# Reading an antibody interface on a NIPSNAP protein

An arginine stands on a helix of our target, a bacterial NIPSNAP domain-containing protein. Its side chain offers a positive charge, hydrogen-bond donors and a flat face to lie against, and it sits in the site where our antibody Fv is modelled to bind.

The target sequence: MIYDHRTYTCRPGTIRKHLTLYGEHGFDVQRRHLGEPIVYGAVETGDVNSYVHIWCYDDAADRAARRAALAADPEWQVYLKRSAEAGYLVSQVNQLLAPVPFFTPKRG

The starting design: VH: QVQLVQSGAEVKKPGASVKVSCKASGYTSTSYSIHWVRQAPGQGLEWMGRIYINEPVAKYAPRLQDRVTMTRDTSTSTVYMELSSLRSEDTAVYYCARLSTEDPNYWGQGTTVTVSS VL: DVVMTQSPLSLPVTLGQPASISCKSSQSFLSSVIPIPINWFQQRPGQSPRRLIYEVSTRDSGVPDRFSGSGSGTDFTLKISRVEAEDVGVYYCMQSVQKPPTFGQGTRLEIK

This is the structural model for those sequences.
Amino acid sequence: MIYDHRTYTCRPGTIRKHLTLYGEHGFDVQRRHLGEPIVYGAVETGDVNSYVHIWCYDDAADRAARRAALAADPEWQVYLKRSAEAGYLVSQVNQLLAPVPFFTPKRG
Amino acid sequence: QVQLVQSGAEVKKPGASVKVSCKASGYTSTSYSIHWVRQAPGQGLEWMGRIYINEPVAKYAPRLQDRVTMTRDTSTSTVYMELSSLRSEDTAVYYCARLSTEDPNYWGQGTTVTVSS
Amino acid sequence: DVVMTQSPLSLPVTLGQPASISCKSSQSFLSSVIPIPINWFQQRPGQSPRRLIYEVSTRDSGVPDRFSGSGSGTDFTLKISRVEAEDVGVYYCMQSVQKPPTFGQGTRLEIK
Repeated sequence: MIYDHRTYTCRPGTIRKHLTLYGEHGFDVQRRHLGEPIVYGAVETGDVNSYVHIWCYDDAADRAARRAALAADPEWQVYLKRSAEAGYLVSQVNQLLAPVPFFTPKRG
Repeated sequence: QVQLVQSGAEVKKPGASVKVSCKASGYTSTSYSIHWVRQAPGQGLEWMGRIYINEPVAKYAPRLQDRVTMTRDTSTSTVYMELSSLRSEDTAVYYCARLSTEDPNYWGQGTTVTVSS
Repeated sequence: DVVMTQSPLSLPVTLGQPASISCKSSQSFLSSVIPIPINWFQQRPGQSPRRLIYEVSTRDSGVPDRFSGSGSGTDFTLKISRVEAEDVGVYYCMQSVQKPPTFGQGTRLEIK
């Protein structure tokens, strides 16, 4: 099992518009391919123009397969095109995490 | 300026199908969606589904998904909504609209579909 | 599906007086950071609907500033500060937080 912890940053003043666009066009198709995220939240303190989402995969092969299926989905391609045209998103960072033996995250 | 122009009124018998068109003019842009909303006589609004004009991607209300099909003709900037196995409760005015929150809001003039024996 | 419940269903108002329409959702929408896609539409007699308010409180282009929206959680409100004759029609709230999008049953505004 691996976790993919992702932090996305928007231009100041655009995170609400970006999350509206994502919620309308991107979340359902991403969830359909990647499964339910462990965490999905906007940063309230610190870099408030960022949001965090964490996905869980069985292993690196599972992550590669699910992300390839997502990338091939026309609905995801529509979202990526709209997101690129809007230009709200300015950076993406991810960290792959190994689980620790004493904790299993809850799935909602 | 953007306009959504719909096809004319239809009278159908129960069990038939209807196909309503919605032509977008004055605008041919990119990945905007067209939504379909219906309104039975004296009743409120019901969301039926959405389709993009330029992409073959559609989503339907779960209650209607077995009977509704949405298609598009990119060359004419036209979308279509087809509802099959018509029942008397499908009598309504059918609207196409640009309804996504982040987009400018436009509605077609409405198409009356009457289902009667 | 999320149920949107409007009150009142019929709202007679004297010209120049304020009007207020309530919309309650069957599900709480809890966030001050994320836009809540609660929208308000007006349908004048014999016309297609038009959007007045989106994201709870943002007026759409060309909408007079006598219209305002507010709310959070389960409770959302459309207010008209001074009703004019052109405001006659049916008003709908809509949520698009959860799929499918759902409308309230409508509030019919009439001039006394």

The structures here, and the direction of every change in binding, come from computation and have not been checked by measurement.

Binder residues carry H: for the heavy chain or L: for the light, numbered sequentially along each chain. Target residues have no prefix, so our arginine is R82, and H25 is a target histidine. Each mutant is built on the best design so far, the incumbent, and compared with it.

## CDR-H1 and CDR-H2

What happens if we change N to D at position H:54, in CDR-H2? The mutation is expected to help, and this mutant becomes the incumbent. The asparagine has no lasting partner, whereas aspartate, similar in size but negative, forms salt bridges with K81 and R82. R82 also loses its bridge to H:D103, while gaining contact with H:Y52 and a backbone hydrogen bond with H:Y32. Matching the local positive charge is the likely benefit.

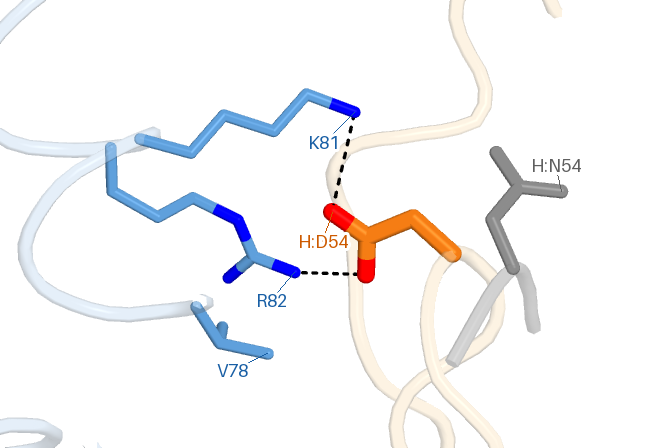
N to D at H:54 beside V78, K81 and R82, with the old side chain gray, the new one orange and target residues blue. Here and below, any dashes link polar atoms that lie close in one sampled model; only those that persist from model to model count as bonds in the text.

What about Y to Q at position H:52, in the same loop? This mutant scores far below the incumbent. The tyrosine hydrogen-bonds to H25 and lies against H25, V78 and R82. With glutamine, the complex cannot be modelled reliably. Glutamine can still make hydrogen bonds, so we may suspect that it lacks the ring's breadth and reach.

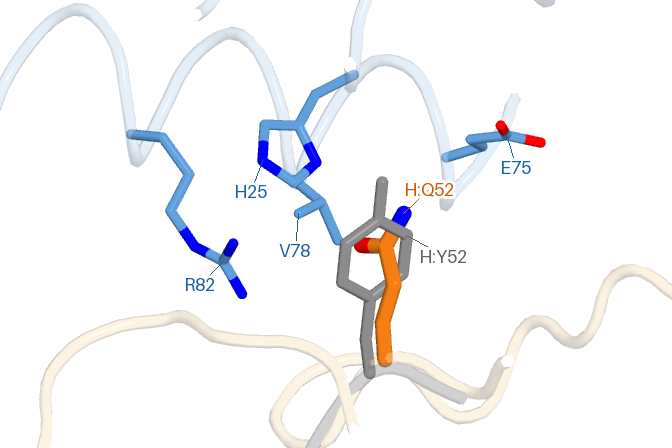
Y to Q at H:52, laid onto the earlier design's pose, with H25, E75, V78 and R82.

Does S to N at position H:31, in CDR-H1, make a difference? Predicted binding hardly moves, so serine stays. Both residues hydrogen-bond to E85, and asparagine trades serine's packing against R82 for a backbone hydrogen bond to it, apparently an even exchange.

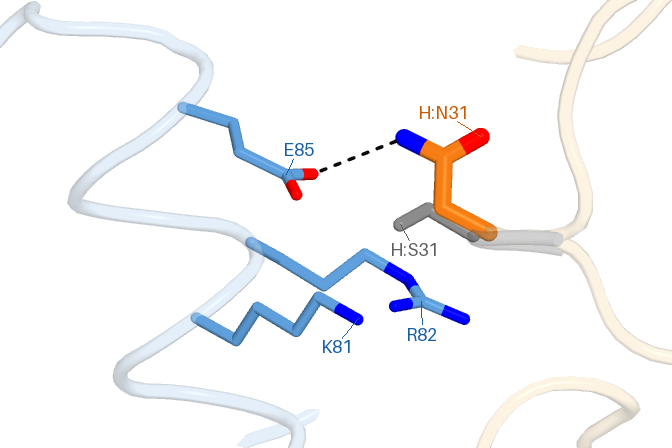
S to N at H:31, with K81, R82 and E85.

How does Y to L at position H:52 fare? It gives a much poorer predicted binder, and we keep tyrosine. Again there is no trustworthy structure to inspect. Leucine has neither the flat ring nor a hydroxyl for H25, which suggests that hydrophobic character alone is not enough here.

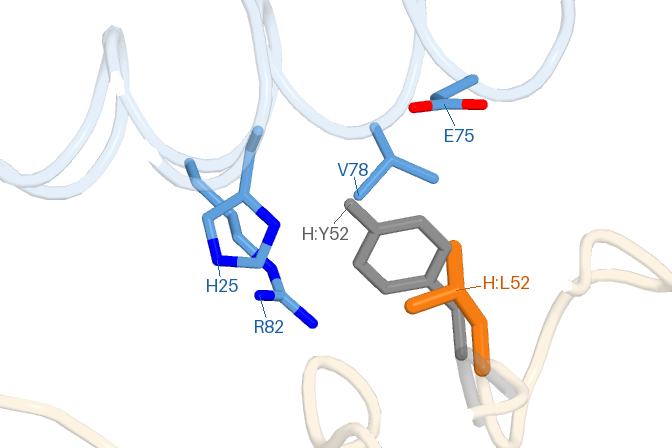
Y to L at H:52, with H25, E75, V78 and R82.

And D to Q at position H:54? This is expected to hurt, so aspartate remains. Glutamine finds no steady partner in place of the bridges to K81 and R82. R82 returns to H:D103 and gives up its contacts with H:Y32 and H:Y52, much as in the starting design. Both neutral amides trail the acid, which points to charge.

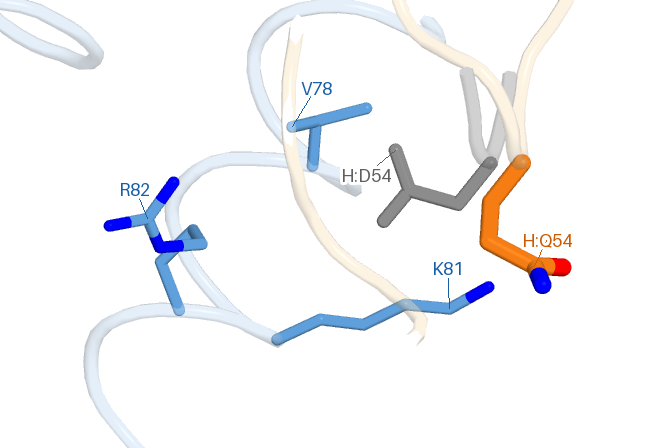
D to Q at H:54, with V78, K81 and R82.

## CDR-H3 and the light-chain loops

What would you expect from S to A at position H:100, in CDR-H3? The mutant scores about level with the incumbent and is set aside. Serine hydrogen-bonds to E24, which alanine only grazes. H:E102 also comes close to the like-charged E24, and H:Y32 loses its bond to R82. These look like costs, so the contacts do not explain the tie.

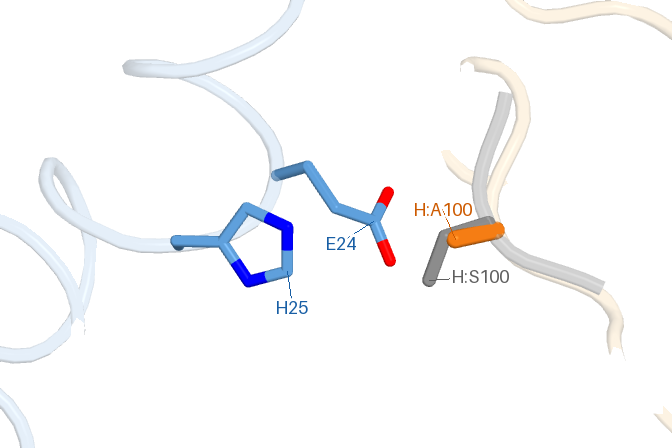
S to A at H:100, with E24 and H25.

Where does S to T at position L:32, in CDR-L1, leave us? Expected binding is essentially unchanged, and we retain serine. Each side chain carries a hydroxyl and each residue hydrogen-bonds to E44, so the extra methyl seems to matter little.

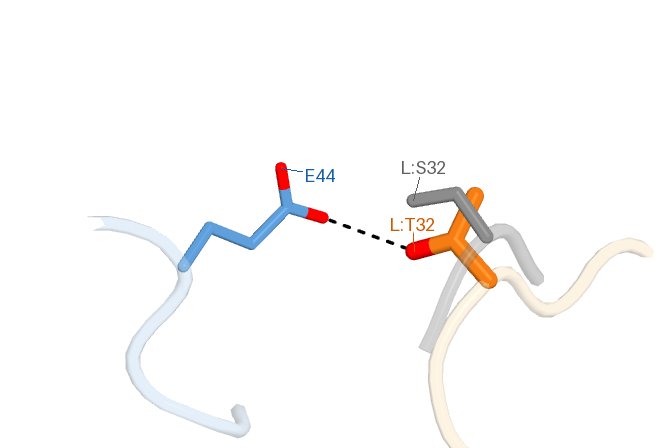
S to T at L:32, with E44.

Suppose we change P to Y at position L:101, in CDR-L3? The result is a better predicted binder and our new incumbent. Proline makes no consistent contact, and tyrosine merely brushes E24. Nearby, L:K99 gains a hydrogen bond to the E24 backbone, but H:K59 loses salt bridges to D28 and E75, and L:V33 loses a backbone hydrogen bond to R16. Replacing a rigid proline may let the loop settle differently, though the contacts give no clear reason for the gain.

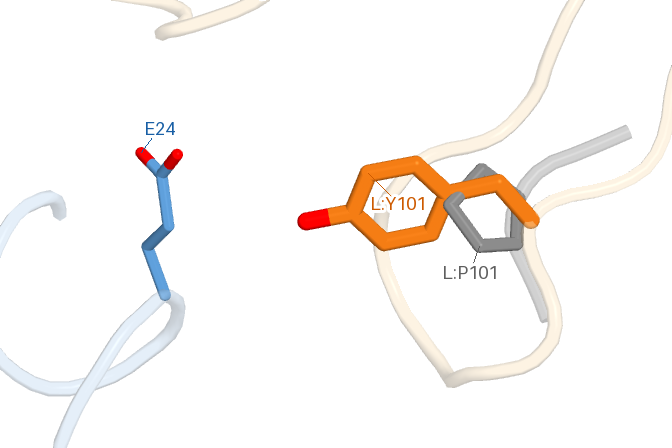
P to Y at L:101, with E24.

How does the same loop take K to R at position L:99? This mutant is expected to be a weaker binder, so lysine stays. Arginine keeps the bridge to D28 and adds one to E75, and H:K59 regains its own bridge to E75. However, lysine's bond to the E24 backbone passes to H:R50, and the new arginine approaches the positive R32. That repulsion may outweigh the added bridges.

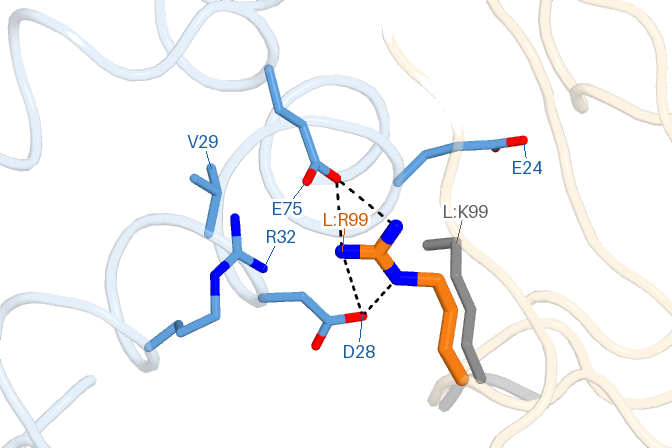
K to R at L:99, with E24, D28, V29, R32 and E75.

What follows from E to V at position H:102, in CDR-H3? It is expected neither to help nor to hurt, and glutamate is kept. In the incumbent this acid sits near the like-charged E24, while valine just skims T20. Any relief from repulsion appears too small to register.

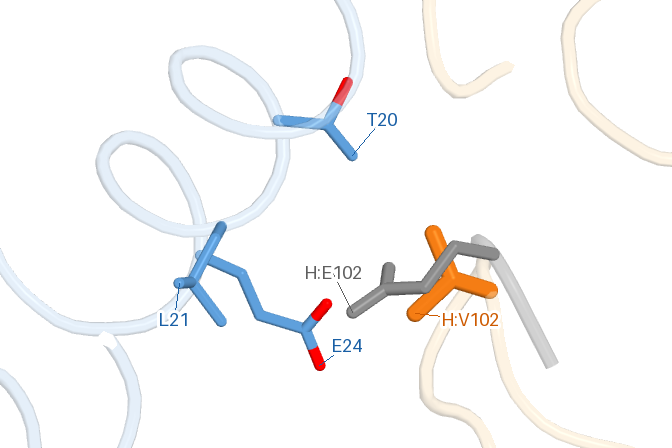
E to V at H:102, with T20, L21 and E24.

## The heavy chain around R82

What does D to Y at position H:54 do? It scores below the incumbent and is dropped. The bridges to K81 and R82 vanish, tyrosine finds no stable contact, and H:S31 loses its hydrogen bond to E85. Bulk seems a poor substitute for charge.

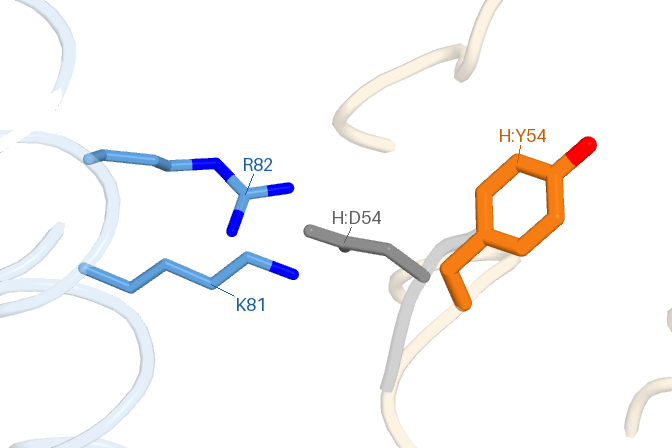
D to Y at H:54, with K81 and R82.

With L:Y101 now present, how does D to Q at position H:54 compare? Once more it is a poorer predicted binder, and aspartate holds its place. Glutamine only brushes K81, forming no salt bridge, and the bond from H:S31 to E85 goes too. The preference for the acid holds in both backgrounds.

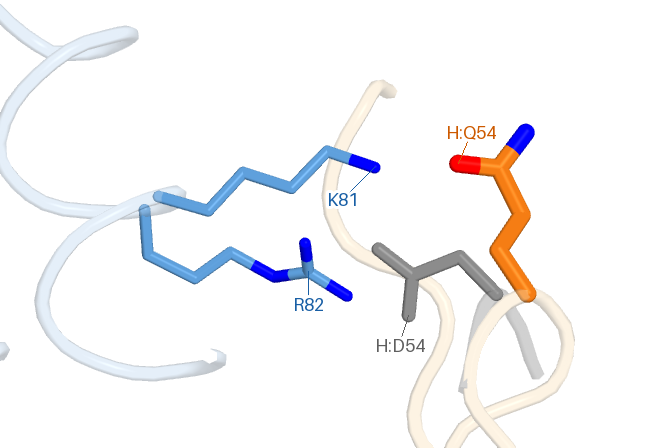
D to Q at H:54, with K81 and R82.

And Y to L at position H:52 in this background? The mutant is expected to be a far weaker binder and is discarded. Tyrosine spans H25, V78 and R82, whereas leucine again yields no dependable model. The light-chain mutation apparently cannot make up for the missing tyrosine.

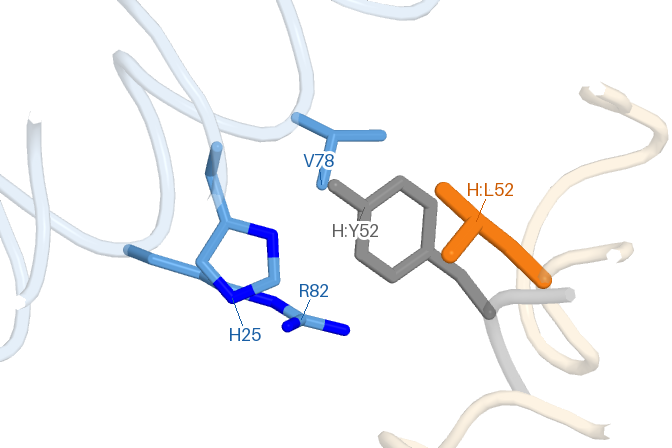
Y to L at H:52, with H25, V78 and R82.

What of S to D at position H:33, in CDR-H1? It scores above the incumbent and replaces it. Serine scarcely reaches R82, but aspartate forms a salt bridge with it. Elsewhere, H:T101 gains a hydrogen bond to E24, and L:V33 recovers its backbone bond to R16. Another acid beside the arginine plausibly contributes, as may these other contacts.

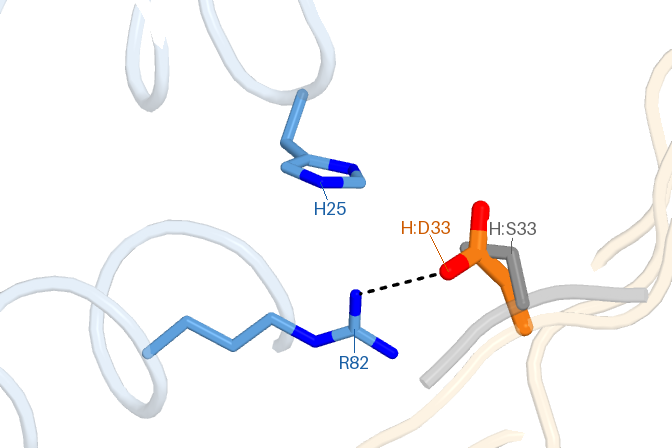
S to D at H:33, with H25 and R82.

## The light chain around R16

How about P to G at position L:35, in CDR-L1? The two designs score about alike, so proline remains. Proline rests against R16, which glycine hardly meets. L:V33 loses contact with E44, H:S31 gains packing against R82, and H:D33 loses its salt bridge. A tie despite that loss cautions us against crediting the bridge alone for the gain at H:33.

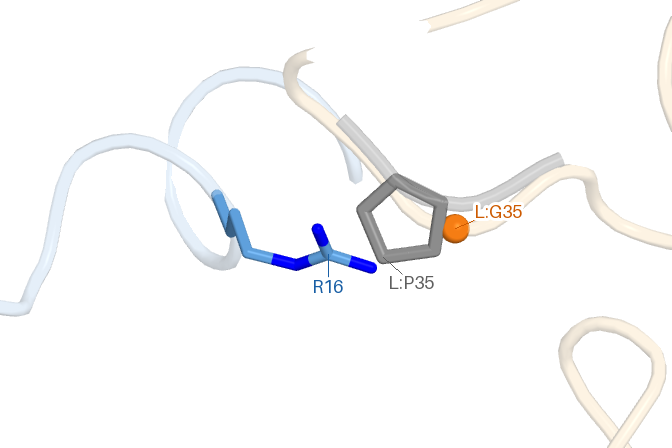
P to G at L:35, with R16.

What comes of E to L at position L:55, in CDR-L2? This mutation is expected to help, and we carry it forward. Glutamate lightly touches T20, and leucine touches R16 just as lightly. Meanwhile H:E102 gains a salt bridge to R16, and L:V33 loses its backbone bond there. The benefit may be indirect, with the removal of one acid letting another pair with R16.

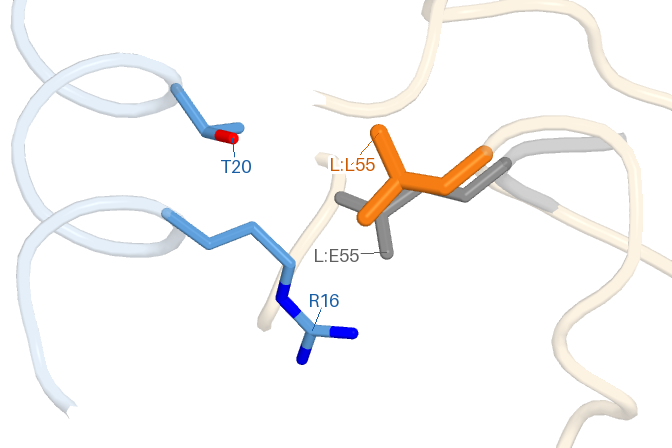
E to L at L:55, with R16 and T20.

## The whole interface

The best design overall combines N to D at H:54, P to Y at L:101, S to D at H:33 and E to L at L:55. It is a far better predicted binder than the start, with moderate confidence in its modelled interface.

Its sequence: VH: QVQLVQSGAEVKKPGASVKVSCKASGYTSTSYDIHWVRQAPGQGLEWMGRIYIDEPVAKYAPRLQDRVTMTRDTSTSTVYMELSSLRSEDTAVYYCARLSTEDPNYWGQGTTVTVSS VL: DVVMTQSPLSLPVTLGQPASISCKSSQSFLSSVIPIPINWFQQRPGQSPRRLIYLVSTRDSGVPDRFSGSGSGTDFTLKISRVEAEDVGVYYCMQSVQKPYTFGQGTRLEIK

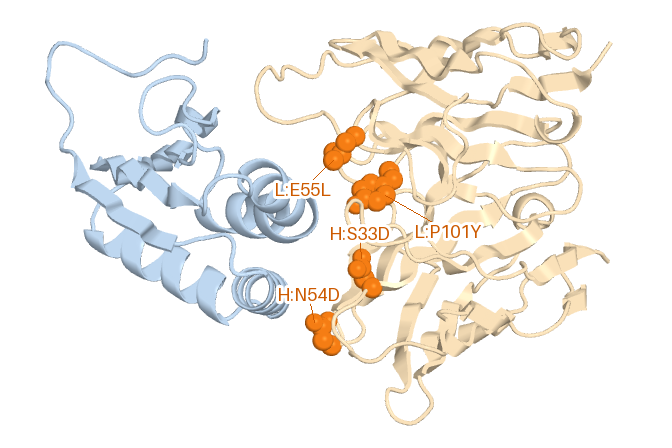
The whole final complex, with the target pale blue, the binder pale orange and side chains that differ from the start as orange spheres.

So what does this target want? The predictions favor tyrosine at H:52, lying across H25, V78 and R82, with aspartates at H:54 and H:33 facing the positive patch of K81 and R82. They prefer lysine to arginine at L:99, opposite D28. They also favor tyrosine at L:101 and leucine at L:55, for reasons that are less clear. The substitutions tried at H:31, H:100, H:102, L:32 and L:35 make little predicted difference, although H:102 is tested only before it pairs with R16.

The predictions weigh most heavily against trading the H:52 tyrosine for glutamine or leucine. They also disfavor a neutral side chain at H:54 and an arginine at L:99 that brings its positive charge close to R32.